The target is a 2Fe-2S ferredoxin from Pseudomonadota.

Target sequence: MAPSYDFHIFICQNQRDESHPLGCCLSKGSDKLLDYMKTRVKELGIKNIRINKSGCLDQCKKGPALVIYPEGIWYSPQSVEDIEEIIQSHLLKRKPIEHLFIN

Starting nanobody, numbered sequentially rather than by an antibody scheme: EVQLVESGGGLVQPGGSLRLSCAASGFPITNNVMAWFRQAPGKEREFVAESVAPSYIEYGASVVGRFTMSRDDSKNTVYLQMNSLRAEDTAVYYCAARSFSSRGRNYDYWGQGTLVTVSS

Predicted complex (target, then binder):
Amino acid sequence: MAPSYDFHIFICQNQRDESHPLGCCLSKGSDKLLDYMKTRVKELGIKNIRINKSGCLDQCKKGPALVIYPEGIWYSPQSVEDIEEIIQSHLLKRKPIEHLFIN
Amino acid sequence: EVQLVESGGGLVQPGGSLRLSCAASGFPITNNVMAWFRQAPGKEREFVAESVAPSYIEYGASVVGRFTMSRDDSKNTVYLQMNSLRAEDTAVYYCAARSFSSRGRNYDYWGQGTLVTVSS
């Protein structure tokens, strides 16, 4: 039986020159956010999610960018606290966190 | 009603150890960033340690390597293990809490503090 995931999560790890006008998600700390999320999900015993790196999600101006499927909801987490809110509400309670949405 | 109660302070010799506890009531610590601060007489309040999650803890430069913060979410309690104590660690130690949505290190809830005195 193929693995069954309730959520597929993509976190932008796009790299650009730091002087790029749009910036990049990696220079805005998306690697720290990815590491936090993976560690925390494992620590909480959450089994039915897939956390993926991705290249450019075309949101680097608003980044770091994170999207969760199947809902197709886009977030711009700025800190590990924002990631924790996403975990506690969206992943555990199935309630998206509106104040973190990408505008 | 939200309450943070520190305990475990006291008089200790230089090089000694103490373990502080902070019991939280009125809110679950799982929904909060928990922290320790200290204030020596005549000085500004100093950041000691901050825990976003049991596995995600940051320390102030003056205590890194000597102090260990931990939290037990099931007991709604945080701890500060203080080793290799020095005279400059003498202070009132405060437990604090903030929500995940608050920005910066502005803490909303504070305990009354517990005095730690390091003296020969």
């Amino acid at each position: 039986m193929a693995p069954s995931y309730d959520f597929h999560i993509f976190i932008c790890q796009n790299q650009r020159d730091e002087s790029h006008p749009l910036g990049c998600c990696l220079s805005k700390g998306s690697d720290k956010l990815l590491d936090y999320m993976k560690t925390r999900v494992k620590e909480l015993g959450i089994k039915n999610i897939r956390i993926n790196k991705s290249g450019c999600l075309d949101q680097c101006k608003k980044g770091p960018a994170l999207v969760i499927y199947p809902e197709g909801i886009w977030y711009s987490p700025q800190s590990v606290e924002d990631i924790e809110e996403i975990i506690q509400s969206h992943l555990l309670k199935r309630k998206p966190i509106e104040h973190l949405f990408i505008n | 009603e939200v309450q943070l109660v520190e305990s475990g302070g006291g008089l200790v010799q230089p090089g000694g150890s103490l373990r502080l506890s902070c019991a939280a009531s009125g809110f679950p610590i799982t929904n909060n960033v928990m922290a320790w601060f200290r204030q020596a007489p005549g000085k500004e309040r100093e950041f000691v340690a901050e825990s976003v999650a049991p596995s995600y803890i940051e320390y102030g430069a003056s205590v890194v390597g000597r102090f260990t913060m931990s939290r037990d979410d099931s007991k709604n309690t945080v701890y500060l293990q203080m080793n290799s104590l020095r005279a400059e660690d003498t202070a009132v130690y405060y437990c604090a809490a903030r929500s995940f949505s608050s920005r910066g290190r502005n803490y909303d809830y504070w305990g009354q503090g517990t005095l730690v005195t390091v003296s020969s």

Every verdict on binding here, like every structure, comes from prediction rather than measurement.

## Round 1: positions 31 and 101

We begin with two swaps in the nanobody, N31→Y in CDR1 and S101→F in CDR3. N31 has no steady partner, and S101 only grazes the target's E85.

Predicted affinity decreases, so we keep the starting design. The variant cannot be placed reliably on the target, leaving no contacts to explain why.

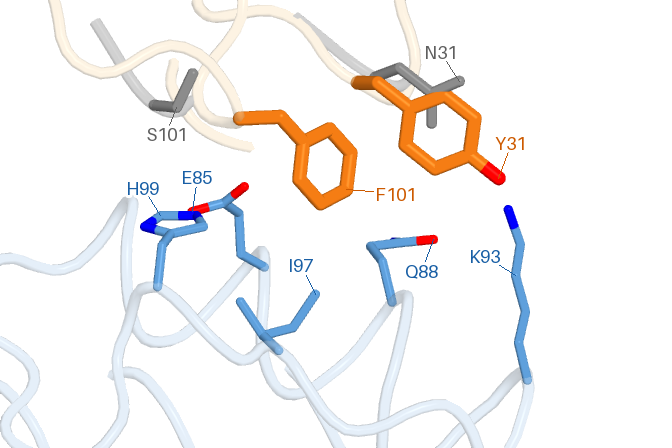
S101→F and N31→Y are laid onto the earlier pose, with old side chains gray, new ones orange, and target residues including E85, Q88 and I97 blue. Throughout, dashed lines are the polar contacts of just the one model drawn; the text goes by what most predictions agree on, which may be fewer bonds.

## Round 2: positions 52, 53 and 54

Now take V52→L, A53→S and P54→Q in CDR2. V52 rests against target Y36, V80 and E81, A53 against Y36 and R40, and P54 brushes R40 and E43.

The trio is predicted to weaken binding. With the new pose uncertain, we cannot single out a cause.

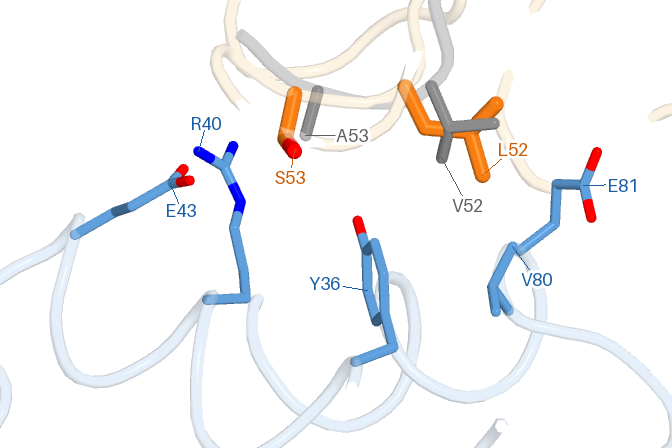
V52→L and A53→S appear beside target Y36, R40, V80 and E81.

## Round 3: positions 52, 56 and 100

V52→R, Y56→K and F100→D introduce three charges. V52 and Y56 share target Y36 and V80, Y56 also hydrogen-bonds to target K32, and CDR3's F100 lies against target E81 and E84.

Predicted affinity decreases. No clear pose emerges, but burying charges where greasy surfaces used to meet is plausibly costly.

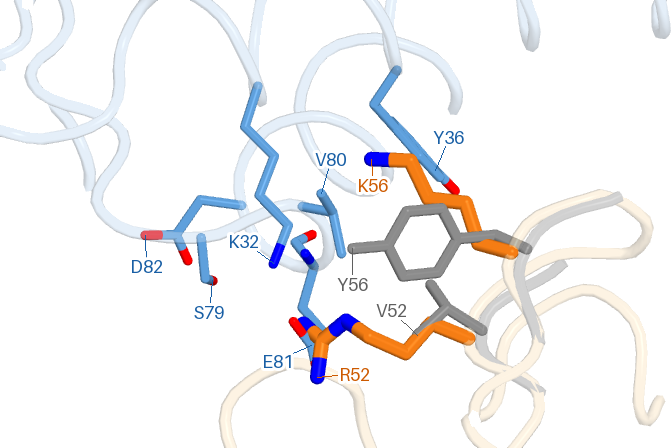
Y56→K and V52→R are overlaid on the earlier pose near target K32, Y36, V80 and E81.

## Round 4: positions 33 and 56

What about V33→Y with Y56→F? V33, in CDR1, hardly reaches target E81, while Y56 makes that hydrogen bond to K32.

This pair is predicted to weaken binding, and its placement is unreliable. Either the added bulk or the missing hydroxyl could be responsible.

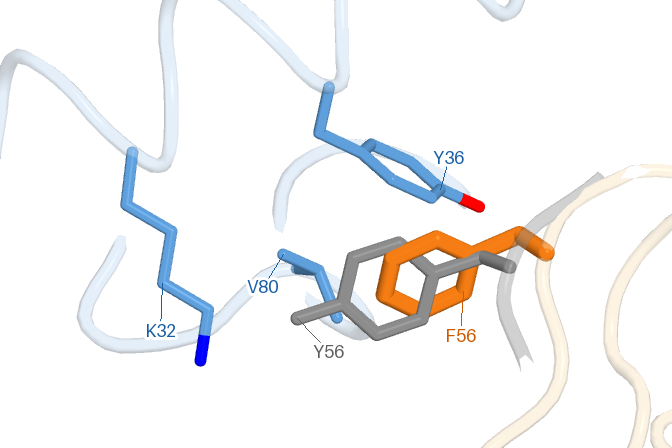
Y56→F is shown with target K32, Y36 and V80.

## Round 5: positions 55 and 100

Next come S55→N and F100→N. S55, in CDR2, hydrogen-bonds to target E43, and F100 covers target E81 and E84.

Against the starting design, predicted affinity decreases. We have no trustworthy pose, though a small amide may be a poor substitute for a broad ring.

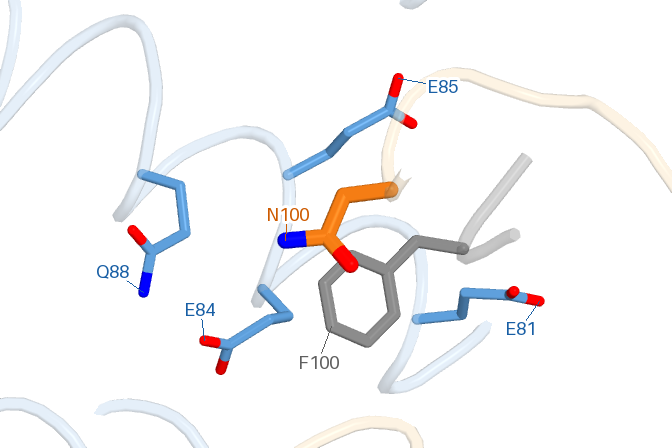
F100→N is shown among target E81, E84, E85 and Q88.

## Round 6: positions 30 and 53

Here CDR1's T30→I accompanies A53→S. T30 makes no lasting contact, and A53 sits against target Y36 and R40.

Predicted affinity increases, making this the best design so far, and both swaps carry forward. S53 keeps alanine's partners, while I30 lightly touches target R40, L44, E84 and Q88. Its extra hydrophobic surface may help, but such faint contacts explain little.

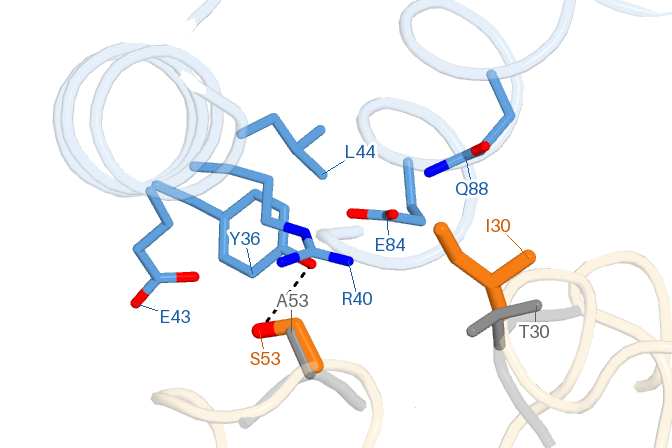
A53→S and T30→I appear with target Y36, R40, L44 and Q88.

## Round 7: positions 30, 100 and 101

On that new base come I30→L, F100→T and S101→D. I30 has those light contacts, F100 leans on target E81 and E84, and S101 skims target E85 and H99.

The set is predicted to weaken binding. Without a dependable pose, we can only suspect the lost ring, or an aspartate facing an already acidic helix.

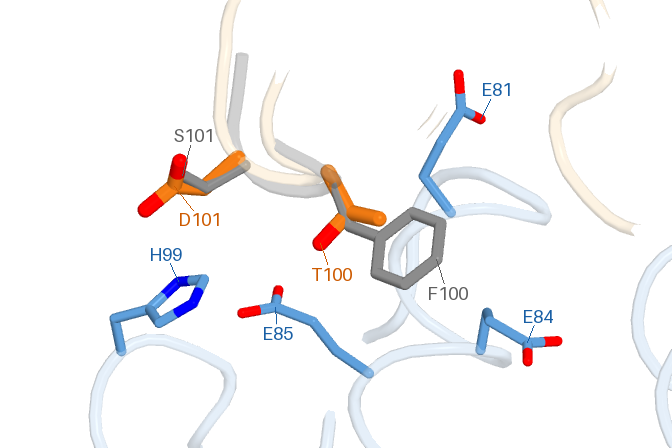
F100→T and S101→D are overlaid on the earlier pose by target E81, E84, E85 and H99.

## Round 8: positions 30 and 53

Consider I30→L with S53→G. I30 skirts the target around L44, and S53 meets target Y36 and R40.

Predicted affinity decreases sharply, and the variant finds no convincing position. Glycine may loosen CDR2, or leucine's different branching may fit badly.

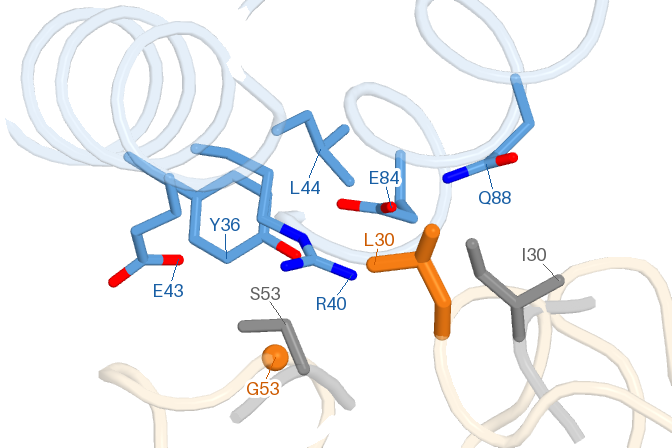
I30→L and S53→G are drawn near target Y36, R40 and L44.

## Round 9: positions 33, 55 and 56

The swaps are V33→N, S55→H and Y56→W. V33 grazes target E81, S55 hydrogen-bonds to target E43, and Y56 rests on target Y36 and V80.

Together they are predicted to weaken binding greatly. The pose is unresolved, but two larger neighbors could crowd CDR2.

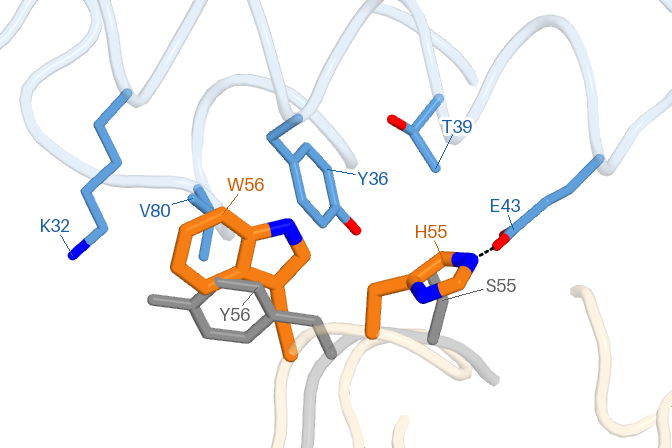
Y56→W and S55→H appear beside target Y36, T39, E43 and V80.

## Round 10: positions 31, 52 and 54

Now we combine N31→Y, V52→L and P54→Q. N31 just reaches target Q88, V52 lies against target Y36, V80 and E81, and P54 brushes target R40 and E43.

The combination is predicted to strengthen binding, and all three join the best design so far. Y31 settles against target L44 and Q88, with a backbone hydrogen bond to Q88. L52 retains target V80 and E81, and Q54 contacts target E43, adding a backbone hydrogen bond.

Elsewhere, I30 gains a backbone hydrogen bond to target R40 and packing against L44, binder R103 meets target E81, and S53 leaves target Y36. A better-seated CDR1 is a likely contributor. Notice that all three swaps appeared in earlier losing variants, so context seems to matter.

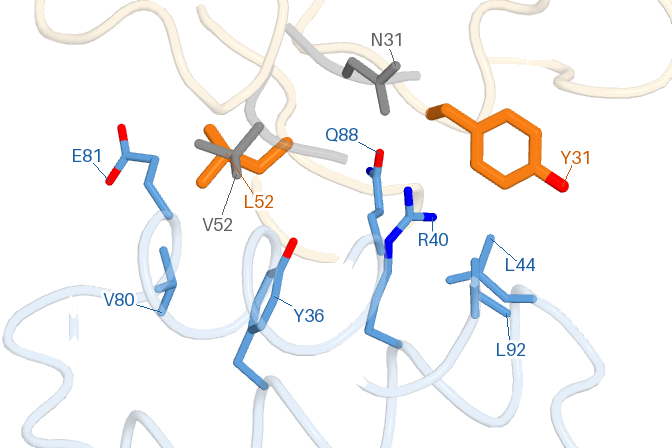
V52→L and N31→Y are shown with target L44, V80, E81 and Q88.

## Round 11: positions 31 and 55

Y31→D replaces the ring lying on target L44 and Q88, and S55→R replaces a hydrogen-bond partner of target E43.

Predicted affinity decreases steeply. D31 scarcely reaches L44. R55 forms a salt bridge with target D35 and rests on T39, while Y56 trades its hydrogen bond with target K32 for bonds to that residue's backbone and to D35. These gains apparently cannot repay the losses.

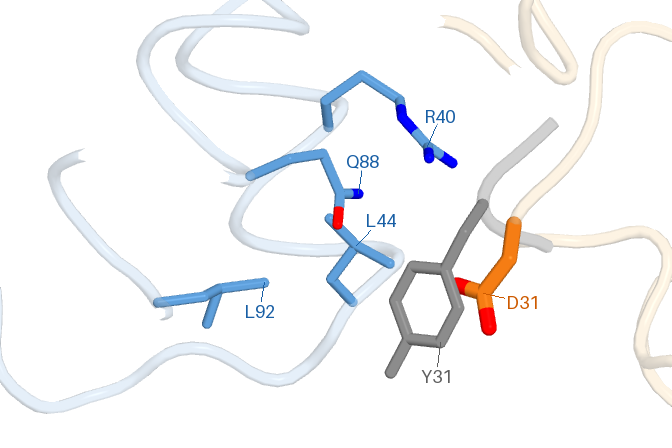
Y31→D is drawn with target R40, L44, Q88 and L92.

## Round 12: positions 58 and 101

Take E58→N, in CDR2, with S101→F. E58 has no consistent target contact, and S101 only skims target E85.

Predicted affinity increases, and both swaps enter the best design so far. N58 still has no steady partner, but F101 spreads across target E85, Q88, S89 and I97. Binder R105 now packs and forms a salt bridge with target E81, while binder R103 loses its E81 contact and its bridges to target D82 and E85. The ring probably buries useful surface, although removing a negative charge could also help against this acidic site.

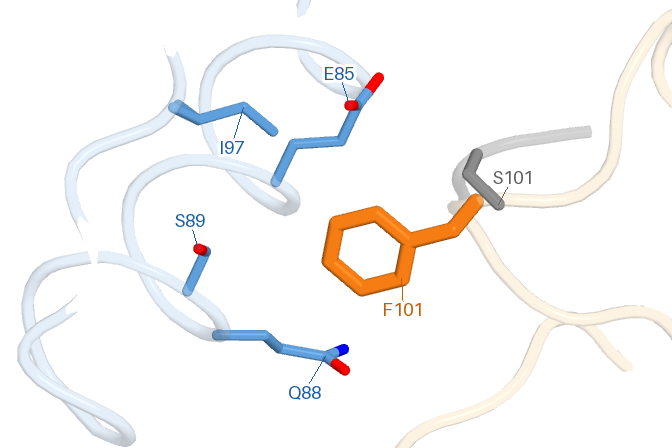
S101→F appears among target E85, Q88, S89 and I97.

## Round 13: positions 30, 53 and 100

Next are I30→V, S53→V and F100→I. I30 engages target R40 and L44, S53 also touches R40, and F100 lies along target E81 and E84.

These swaps are predicted to weaken binding substantially. No reliable pose tells us why, though new branching next to the backbone might distort the loops.

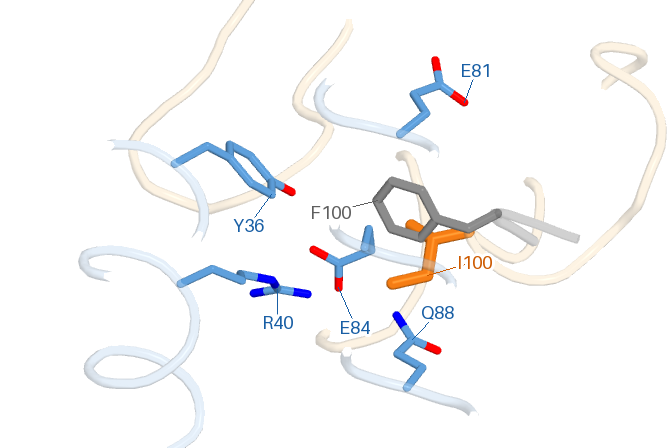
F100→I is overlaid on the earlier pose near target E81, E84 and Q88.

## Round 14: positions 30 and 53

I30→T and S53→A restore two starting residues. I30 touches target L44 and has a backbone hydrogen bond to target R40, which S53 also contacts.

Predicted affinity decreases. T30 keeps the hydrogen bond but loses L44, while A53 touches both target Y36 and R40. That suggests hydrophobic contact with L44 is worth more than regaining Y36.

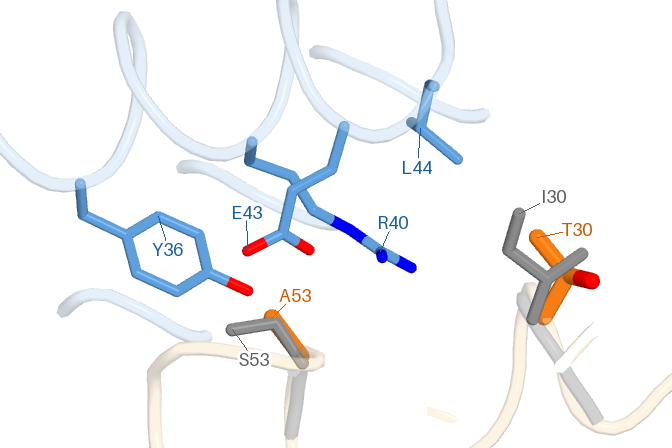
S53→A and I30→T are shown by target Y36, R40, E43 and L44.

## Round 15: positions 31 and 100

Y31→I and F100→L make two aromatic positions aliphatic. Y31 covers target L44 and Q88, and F100 covers target E81 and E84.

We see a large decrease in predicted affinity. I31 preserves the backbone hydrogen bond to Q88 but not the packing, whereas L100 keeps its partners and adds target E85 and Q88. Among other shifts, S55 loses its hydrogen bond to target E43. Touching more residues seemingly cannot replace well-fitted rings.

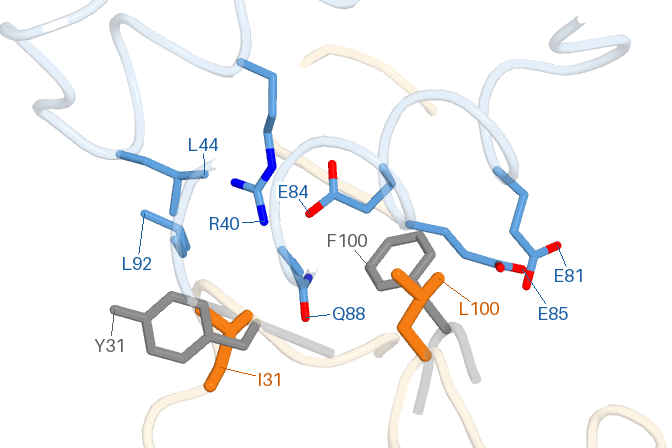
F100→L and Y31→I appear with target L44, E81, E84 and Q88.

## Round 16: positions 56 and 105

Now Y56→F comes with CDR3's R105→A. Y56 rests on target Y36 and V80, and R105 forms a salt bridge with target E81.

The pair is predicted to weaken binding markedly. F56 keeps the same packing, but A105 has no steady contact, and binder R103 returns to target D82 and E85. The lost bridge is a natural suspect, yet Y56→F also featured in round 4's decrease, so the hydroxyl may matter.

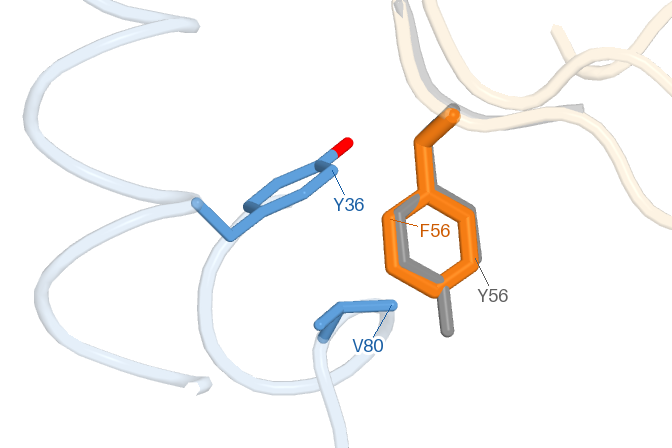
Y56→F is drawn beside target Y36 and V80.

## Round 17: positions 31 and 100

Y31→E puts an acid where a ring meets target L44 and Q88, and F100→Y adds a hydroxyl to the ring on target E81 and E84.

Predicted affinity decreases by a wide margin. E31 merely grazes target Q88 and K93, and Y100 exchanges target E81 for Q88. R105 stops packing against E81, and binder R71 approaches the like-charged target R40. Lost packing at position 31 would fit rounds 11 and 15 too.

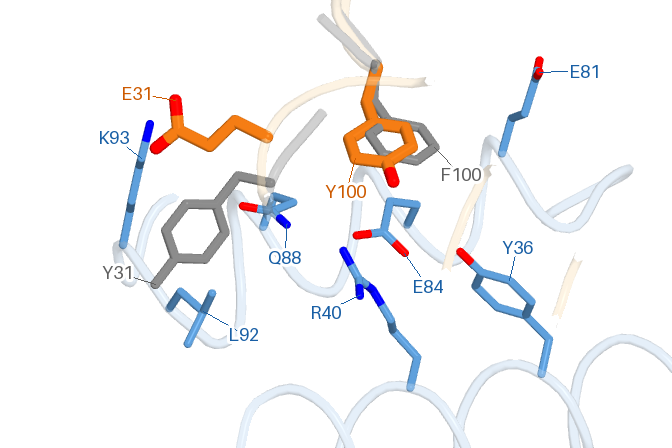
F100→Y and Y31→E are shown near target E81, E84, Q88 and K93.

## What this target wants

The best design overall comes from round 12, carrying T30→I, N31→Y, V52→L, A53→S, P54→Q, E58→N and S101→F. Its predicted affinity is far above the starting design's, with moderate confidence in the modelled interface.

Final sequence: EVQLVESGGGLVQPGGSLRLSCAASGFPIIYNVMAWFRQAPGKEREFVAESLSQSYINYGASVVGRFTMSRDDSKNTVYLQMNSLRAEDTAVYYCAARSFFSRGRNYDYWGQGTLVTVSS

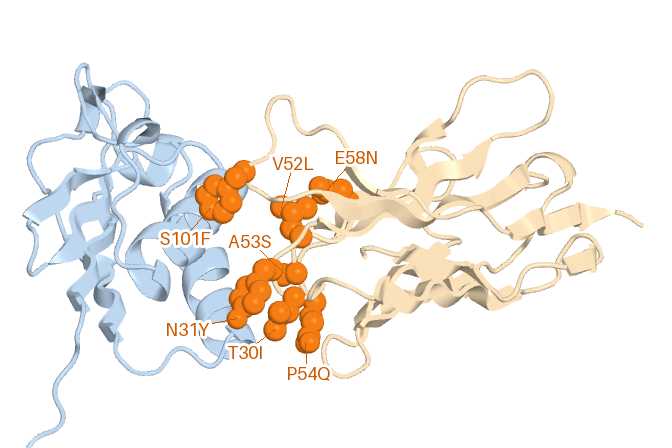
The whole final complex shows the target in pale blue and the binder in pale orange, with changed side chains as orange spheres.

Because swaps always come in groups, preferences at single positions remain inferences. In CDR1, the predictions favor hydrophobic I30 and aromatic Y31 against target L44, with backbone hydrogen bonds to target R40 and Q88. In CDR2, they favor L52 against target E81, small S53 beside target R40, polar Q54 and S55 at target E43, and Y56 over target Y36 and V80.

In CDR3, they favor phenylalanines at 100 and 101 along the target's acidic helix, where glutamate side chains offer nonpolar stems as well as charged tips. Binder R98 and R105 supply salt bridges to target E81. Binder E50 remains close to that same negative charge, and replacing it is untested.

The predictions argue against acids at binder position 31, glycine or valine at 53, larger residues at 55, and replacing Y56, F100 or R105. Overall, they favor rings lying against the target's helices, supported by hydrogen bonds at its E43 and positive charge at its E81.